Nanobody variants against an HTH hxlR-type domain-containing protein from Clostridium

Target sequence: MKKKKLRDEDAIEKSLKLLSGKWRLRVILEIYKEDKIRFNKLQKNIDGISSIMLTRILKELIENKLVLREQFDEIPPHVEYSLTREALGLCQVFNVLEELGKKLK

Starting nanobody (VHH) sequence: ELQLVESGGGLVQAGGSLTVSCAASGRSLSWYIQGWSRQAPGKERELVAVILRGDTSAYADTVKGRFTISRDNAKNTLYLQMNSLKPEDTAMYYCAAGDPIAGSFDYWGQGTQVTVSG

Computed backbone of the complex, before any changes:
């Protein structure tokens, strides 16, 4: 009798908590598309996101090592965001979401 | 709720020096990027000095070598030391703070007037 593969549900829950919500995966996707991106461009690329919400999401993604913040010491301030190596693994998730989305009405 | 209050402005002769201060309350300044802007009559506000994440500083070309931005975390106070003052430095000077993630300034003080005569 074959059994289903058991999963580490605690690990899955950590990922779901970090990636769930209206905006988090969209933020990661938009950073992926641009390679390196400034805050204002990132906000412009995501219809309806407030600067407060984008700030909160970026802080969380940086704390969880999915996003890198690079500061250039100049005036006015210049900051760029990019994905970490860990976050680039999410390309497989976006492939699955894309294929599912093609099937939805 | 970060609040910023500037002080130390006044009248000074050309070639003189002046320090303006910005007292912060409600939150620690160490959580923010900080800066000084100024607005001369009929001009747009311009950033003159900033402290960025990691305690690095940057200056506008018009003030480099003459102005120094600094911070005292124990007093939760930001400073701008202004040396070799010129009449064109006459302006209302504003303290600013912002979230380092957005990289823009969201909190502003009321300003302190600096007038350079001669």
């Amino acid at each position: 009798m074959k059994k289903k593969k058991l999963r580490d549900e605690d690990a899955i829950e950590k990922s779901l908590k970090l990636l769930s919500g209206k905006w988090r995966l969209r933020v990661i996707l938009e950073i992926y598309k641009e390679d390196k991106i400034r805050f204002n461009k990132l906000q412009k690329n995501i219809d309806g996101i407030s600067s407060i919400m984008l700030t909160r999401i970026l802080k969380e993604l940086i704390e969880n090592k999915l996003v890198l913040r690079e500061q250039f010491d100049e005036i006015p301030p210049h900051v760029e965001y990019s994905l970490t190596r860990e976050a680039l693994g999410l390309c497989q998730v976006f492939n699955v979401l894309e294929e599912l989305g093609k099937k939805l009405k | 709720e970060l609040q910023l209050v500037e002080s130390g402005g006044g009248l000074v002769q050309a070639g003189g020096s002046l320090t303006v201060s910005c007292a912060a309350s409600g939150r620690s300044l160490s959580w923010y990027i900080q800066g000084w802007s100024r607005q001369a009559p009929g001009k747009e506000r311009e950033l003159v000095a900033v402290i960025l994440r990691g305690d690095t500083s940057a200056y506008a070309d018009t003030v480099k070598g003459r102005f120094t931005i600094s911070r005292d975390n124990a007093k939760n106070t930001l400073y701008l030391q202004m040396n070799s003052l010129k009449p064109e430095d006459t302006a209302m000077y504003y303290c600013a703070a912002g979230d380092p993630i957005a990289g823009s300034f969201d909190y502003w003080g009321q300003g302190t007037q600096v007038t350079v005569s001669g």

The site spans a helical patch of the target (F39, T55, L58, K59, I62), neighbouring strands (R69, Q71, F72, V79, Y81) and the loop from D73 to P77. The nanobody's CDR3 reaches the helical patch, while CDR2 lies along the stretch from target R69 into the loop. CDR1, CDR3 and the framework also touch that loop. Numbering is sequential along each chain, without an antibody scheme. Nothing here has been assayed: structures and effects on binding are all model predictions. Each round makes one substitution in the baseline, the best design so far.

Round 1. G103R, in CDR3, is predicted to be severely damaging. The glycine only grazes target P77, and with arginine in its place the nanobody cannot be positioned reliably. A long, charged side chain may not fit where CDR3 passes the target. The starting design remains the baseline.

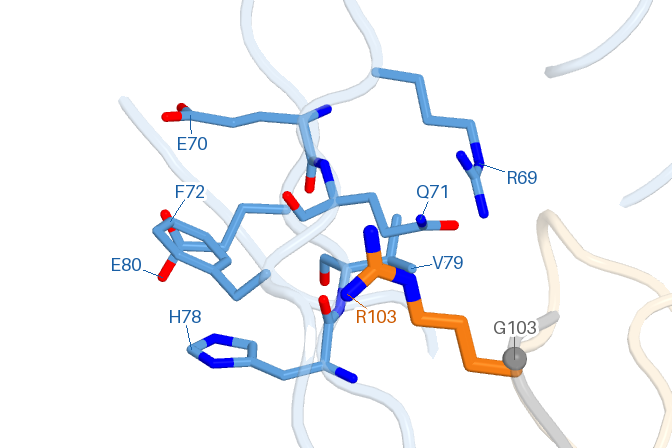
G103R laid onto the earlier pose near target R69, Q71 and V79, with the old side chain gray, the new one orange and target residues blue. Here and below, any dashes link polar atoms that lie close in one sampled model; a bond that most other predictions lack is treated as absent in the text.

Round 2. With T56Y in CDR2, the nanobody is expected to be a much weaker binder. Threonine rests against target D73 and hydrogen-bonds to it, whereas the tyrosine variant has no dependable binding geometry. Tyrosine keeps a hydroxyl but carries it on a large, rigid ring, which is probably hard to accommodate beside D73. The substitution is dropped.

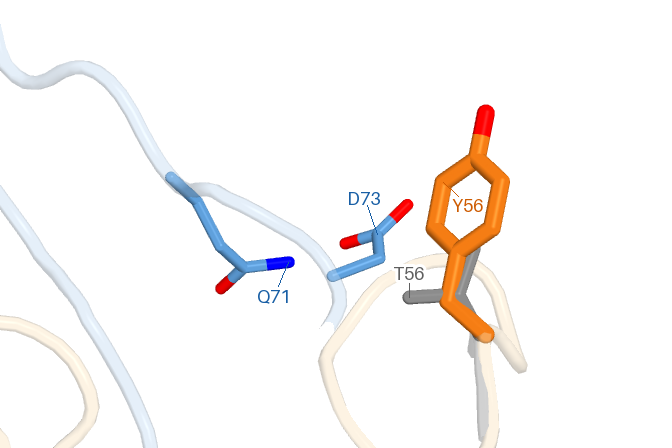
T56Y overlaid on the earlier pose, with target Q71 and D73.

Round 3. The CDR2 substitution L52R is predicted to be highly damaging. Leucine sits against target Q71, D73 and P77, where the strand runs into the loop. Arginine could in principle pair with D73, but no convincing complex emerges, suggesting that a compact, nonpolar fit matters more here than an opposite charge. The baseline keeps L52.

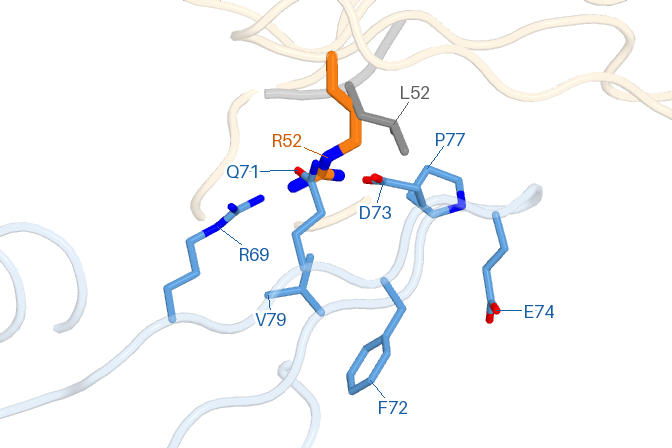
L52R placed on the earlier pose among target Q71, D73 and P77.

Round 4. Y59L, in CDR2, gives what is expected to be a far weaker binder. The nanobody's tyrosine makes only glancing contact with target I75, yet replacing it leaves the whole pose uncertain. So slight a contact does not explain the loss, although the ring may help support the nanobody's own structure. The baseline is unchanged.

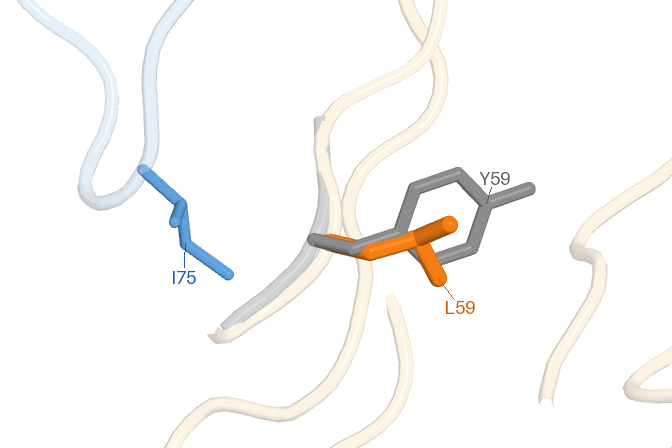
Y59L superimposed on the earlier pose beside target I75.

Round 5. T56K, in CDR2, is predicted to be advantageous. Lysine gives up the threonine's hydrogen bond to target D73 but still lies against that residue. No salt bridge appears, so the benefit may come from a looser attraction between a flexible, positive side chain and the acidic D73 and E74 of the target loop. K56 enters the baseline.

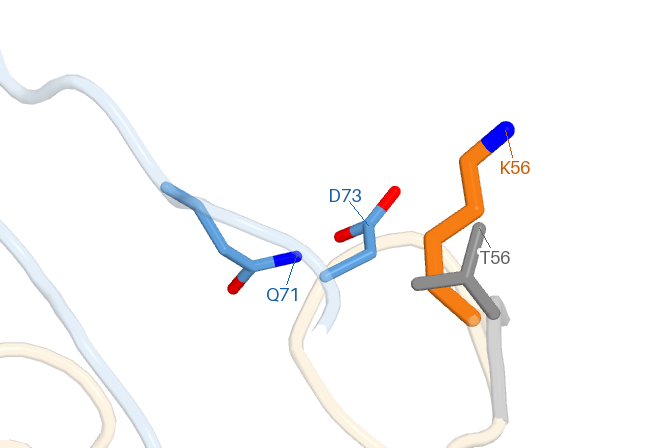
T56K with target Q71 and D73.

Round 6. In CDR3, A102Y is predicted to be severely damaging. Alanine contacts target F39 on the helical patch, and the tyrosine variant finds no well-defined placement. Aromatic rings can stack favorably when they have room, but this spot seems to offer space for little more than a methyl group. A102 is retained.

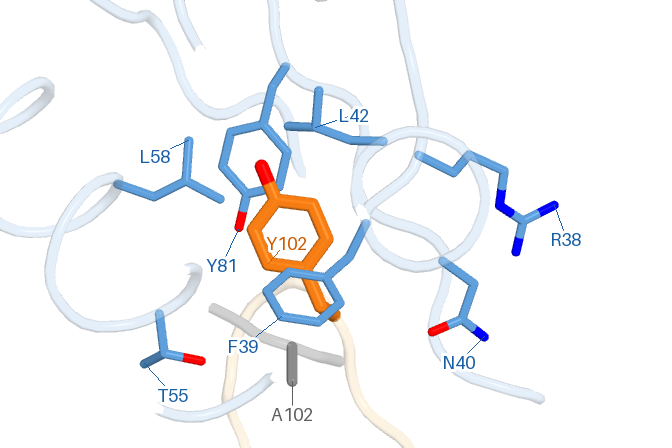
A102Y laid onto the earlier pose near target F39, L58 and Y81.

Round 7. The D99E variant, altered in CDR3, is expected to be a much weaker binder. Aspartate forms a salt bridge with target K59, while the glutamate complex is too uncertain for its contacts to be read. The charge is the same and the side chain only one methylene longer, which points to a strict requirement on reach or local loop shape. D99 stays.

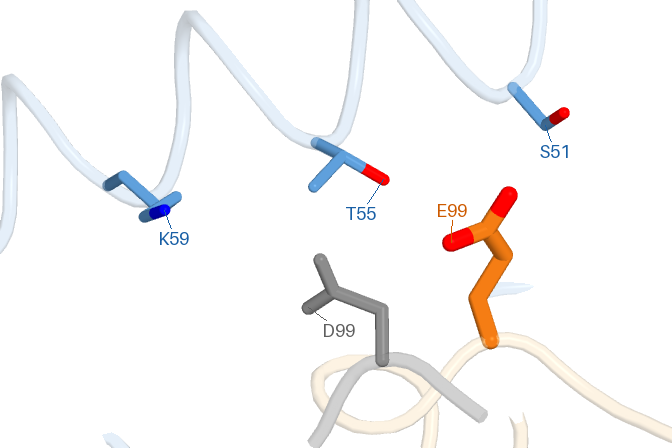
D99E with target S51, T55 and K59.

Round 8. P100I, also in CDR3, is predicted to be very damaging. The proline's backbone hydrogen-bonds to target R69, and with isoleucine the nanobody has no settled position. Proline restricts backbone rotation, so it may hold CDR3 in a shape that presents the neighbouring I101 to the target's helices. The substitution is not carried forward.

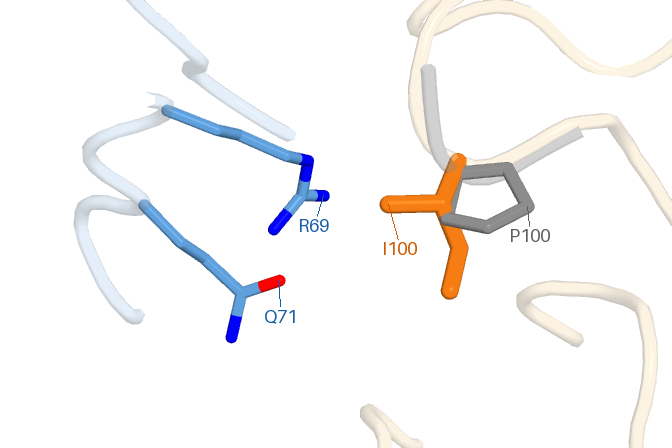
P100I overlaid on the earlier pose, with target R69 and Q71.

Round 9. I33W, in CDR1, is predicted to be tolerated, leaving the design about level with the baseline. Isoleucine touches target P77. Tryptophan keeps that contact, extends to target Q71, H78 and V79, and hydrogen-bonds to Q71. There appears to be room for a large ring, but the contacts do not explain why the wider footprint brings no gain. The baseline keeps I33.

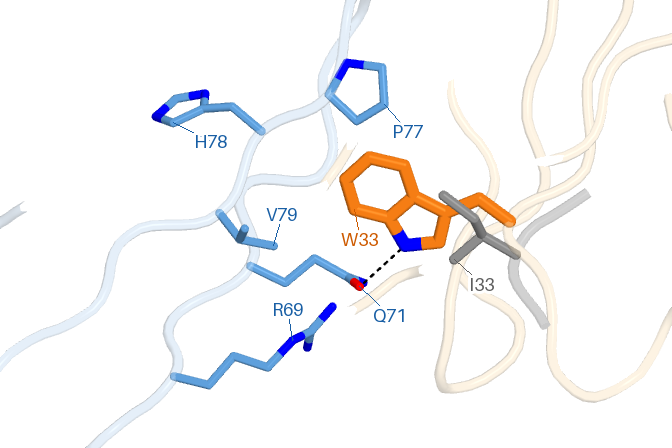
I33W with target Q71, P77, H78 and V79.

Round 10. D99W, in CDR3, is expected to make a far weaker binder. It removes the carboxylate that pairs with target K59, and no trustworthy pose remains. Taken with the glutamate result, this suggests that the position needs the short acidic side chain of aspartate, which a bulky, neutral indole cannot imitate. The baseline stands.

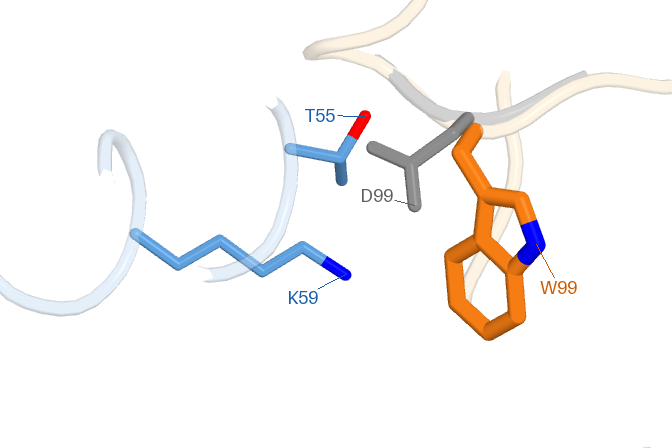
D99W placed on the earlier pose beside target T55 and K59.

Round 11. The CDR3 substitution G103S is predicted to be advantageous. Where glycine only brushes target P77, serine settles against target V79. A small side chain plausibly fills a gap too tight for arginine, and it may also make the loop less floppy. S103 joins K56 in the baseline.

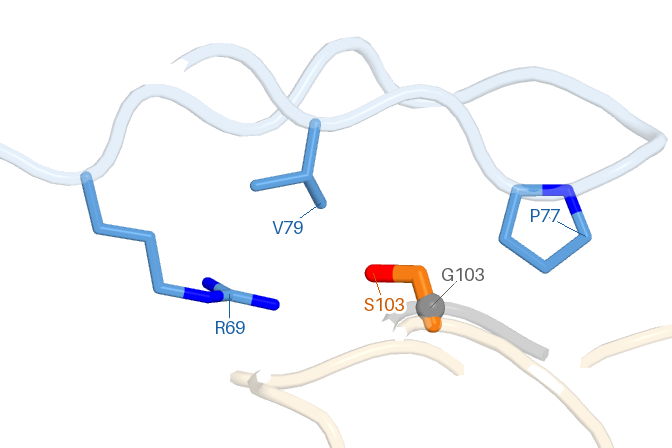
G103S with target R69, P77 and V79.

Round 12. K56E, in CDR2, is predicted to be severely damaging. Lysine lies against target D73, and reversing its charge leaves the binding mode unresolved. Repulsion from target D73 and E74 is the likely cause, consistent with the gain from lysine in round 5. K56 is kept.

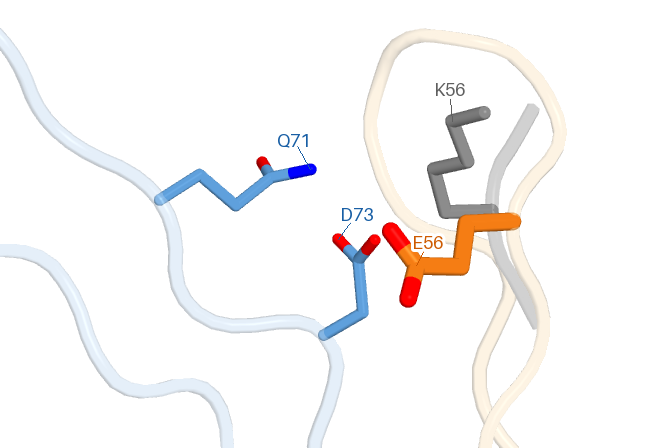
K56E superimposed on the earlier pose, with target Q71 and D73.

Round 13. With R53D in CDR2, the nanobody is expected to be a stronger binder. Its arginine presses against target R69, bringing positive charges together. Aspartate forms a salt bridge with R69 instead and preserves the backbone hydrogen bond to target Q71. The gain could reflect relief of repulsion, the new attraction or both. The baseline now carries D53, K56 and S103.

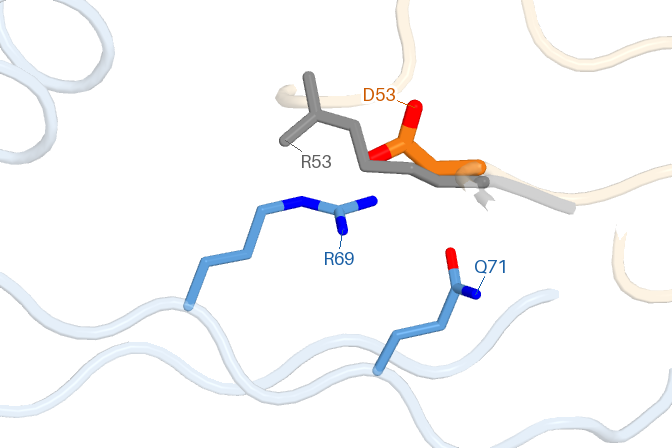
R53D with target R69 and Q71.

Round 14. F105I, in CDR3, is predicted to be damaging. Phenylalanine rests on target P77, whereas isoleucine makes no lasting contact with the target. Elsewhere, nanobody V50 gains contact with target P77 and nanobody D53 with target Q71, but nanobody A58 and S103 part from target E74 and V79, respectively. Aromatic faces pack well on proline, and the smaller, branched side chain probably cannot reach it. F105 stays.

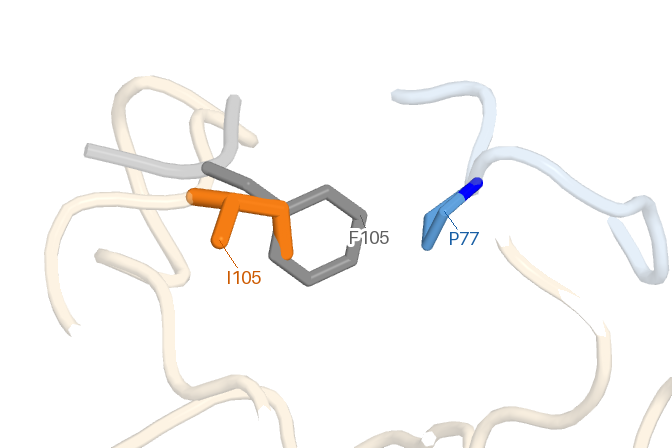
F105I beside target P77.

Round 15. D53S, in CDR2, is predicted to be tolerated, with little change either way. Serine loses the salt bridge to target R69 but keeps the backbone hydrogen bond to target Q71. This suggests that the gain in round 13 owes more to removing arginine from beside R69 than to forming an ion pair. The baseline retains D53.

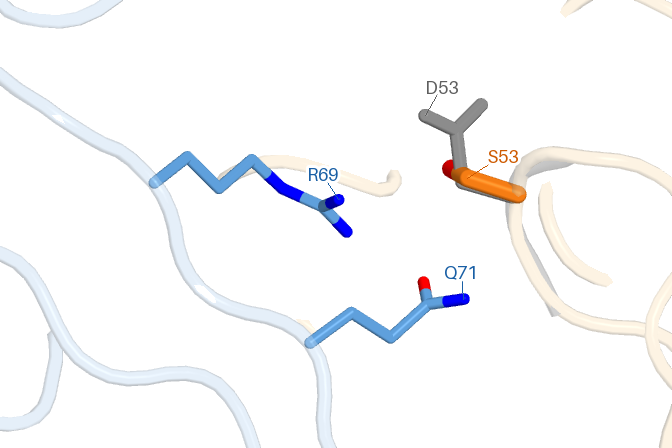
D53S with target R69 and Q71.

Round 16. The CDR2 variant L52N is expected to be a much weaker binder. Asparagine still touches target Q71 and adds a hydrogen bond to the backbone of target E74, but it lacks leucine's packing against target D73 and P77. Although the side chains are similar in size, a polar bond apparently cannot replace that nonpolar fit. The substitution is set aside.

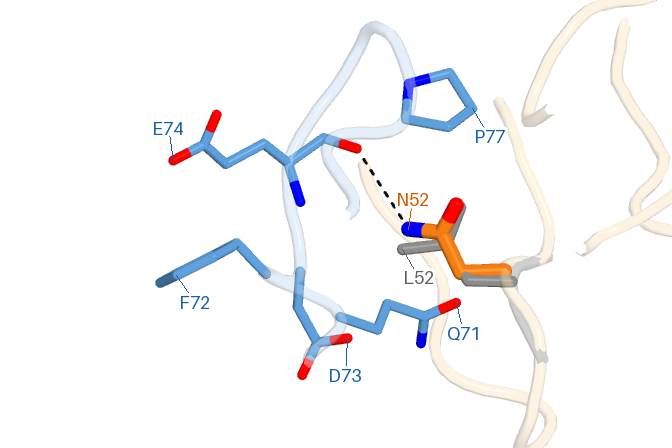
L52N among target Q71, D73, E74 and P77.

Round 17. V50F, in CDR2, is predicted to be highly damaging. Phenylalanine keeps valine's contact with target I75 and adds target P77, while nanobody D53 gains packing against target Q71. However, nanobody I33, K56 and A58 lose their respective contacts with target P77, D73 and E74. The larger ring may act as a wedge, shifting the target loop away from its other partners. V50 remains.

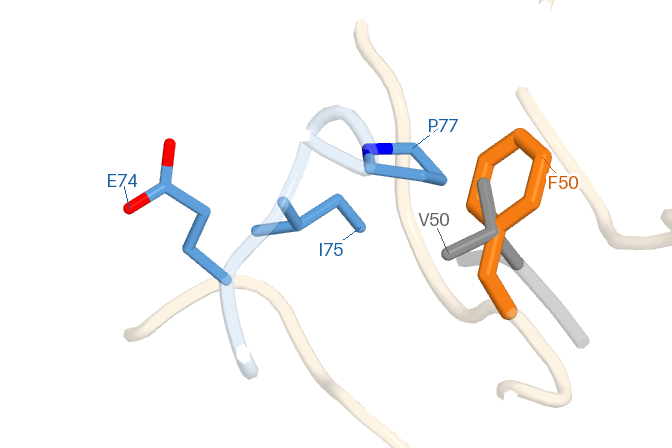
V50F with target E74, I75 and P77.

Round 18. L52W, in CDR2, is expected to yield a far weaker binder. Tryptophan meets target Q71 and F72, abandoning leucine's contacts with target D73 and P77. Nanobody D53 loses both its salt bridge to target R69 and its backbone hydrogen bond to target Q71, and nanobody K56 leaves D73. New contacts from nanobody V50 to P77 and nanobody A58 to D73 do not compensate. The indole's bulk seems to push CDR2 out of place, and the baseline keeps leucine.

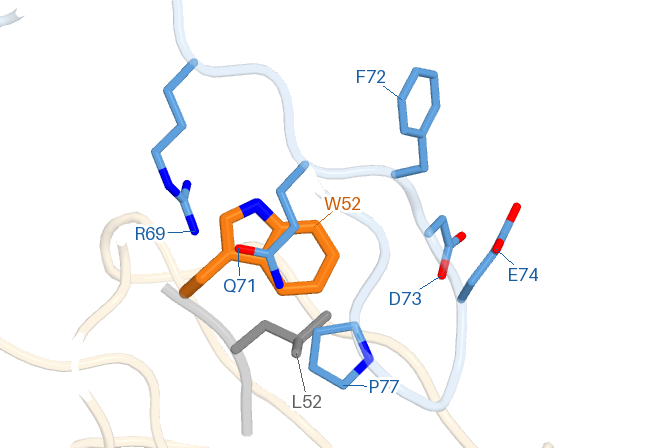
L52W among target R69, Q71, F72, D73 and P77.

Round 19. P100E, in CDR3, is predicted to be severely damaging. Glutamate keeps the backbone hydrogen bond to target R69 without forming a salt bridge, and nanobody V50 and D53 gain packing against target P77 and Q71, respectively. These contacts do not account for the loss. As with isoleucine, the missing feature may be proline's constraint on the backbone. The baseline is unchanged.

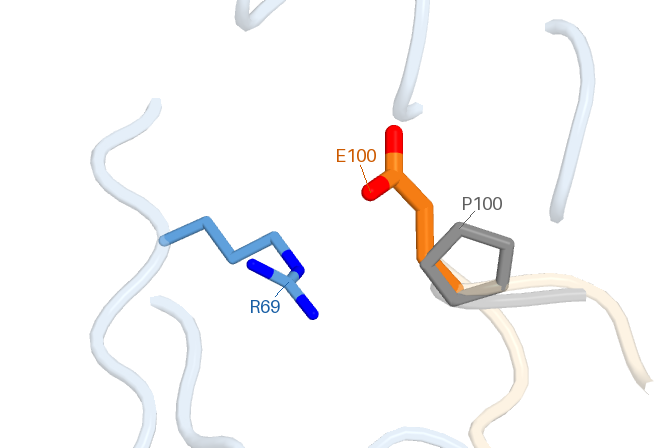
P100E beside target R69.

The best design overall is the baseline from round 13, R53D+T56K+G103S. It is expected to be a much stronger binder than the start, and its interface is modelled with confidence.

Final sequence: ELQLVESGGGLVQAGGSLTVSCAASGRSLSWYIQGWSRQAPGKERELVAVILDGDKSAYADTVKGRFTISRDNAKNTLYLQMNSLKPEDTAMYYCAAGDPIASSFDYWGQGTQVTVSG

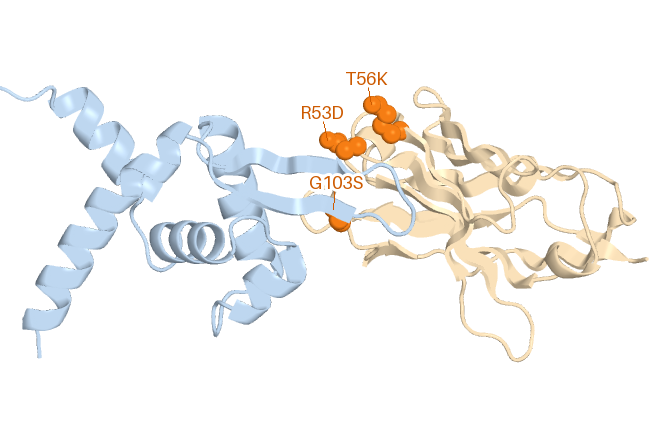
The whole final complex, with the target pale blue, the nanobody pale orange and the side chains from R53D+T56K+G103S as orange spheres.

Against this target, the predictions favor a closely fitted nonpolar surface around the loop containing target I75, P76 and P77. Nanobody I33, L47, V50, L52 and F105 supply it. Leucine at 52 is preferred over the charged, polar and larger alternatives tried, valine at 50 over a bulky ring, and an aromatic ring at 105 over isoleucine. Position 33 accepts tryptophan without benefit.

On the helical side, the modelled interface rests on CDR3. Nanobody I101, which is never varied, lies against target F39, T55, L58 and K59 and makes a backbone hydrogen bond to target Y81. Around it the predictions favor aspartate at 99 to pair with target K59, proline at 100, a small alanine at 102, and serine at 103 against target V79.

In CDR2, they favor charges that suit the nearby target surface: lysine at 56 beside target D73, and aspartate or serine at 53 beside target R69. They argue against like charges at either spot, tyrosine at 56 and large side chains at 102 or 103. They also caution against assuming that a change is safe because it is conservative, as with D99E, or because the residue scarcely meets the target, as with nanobody Y59.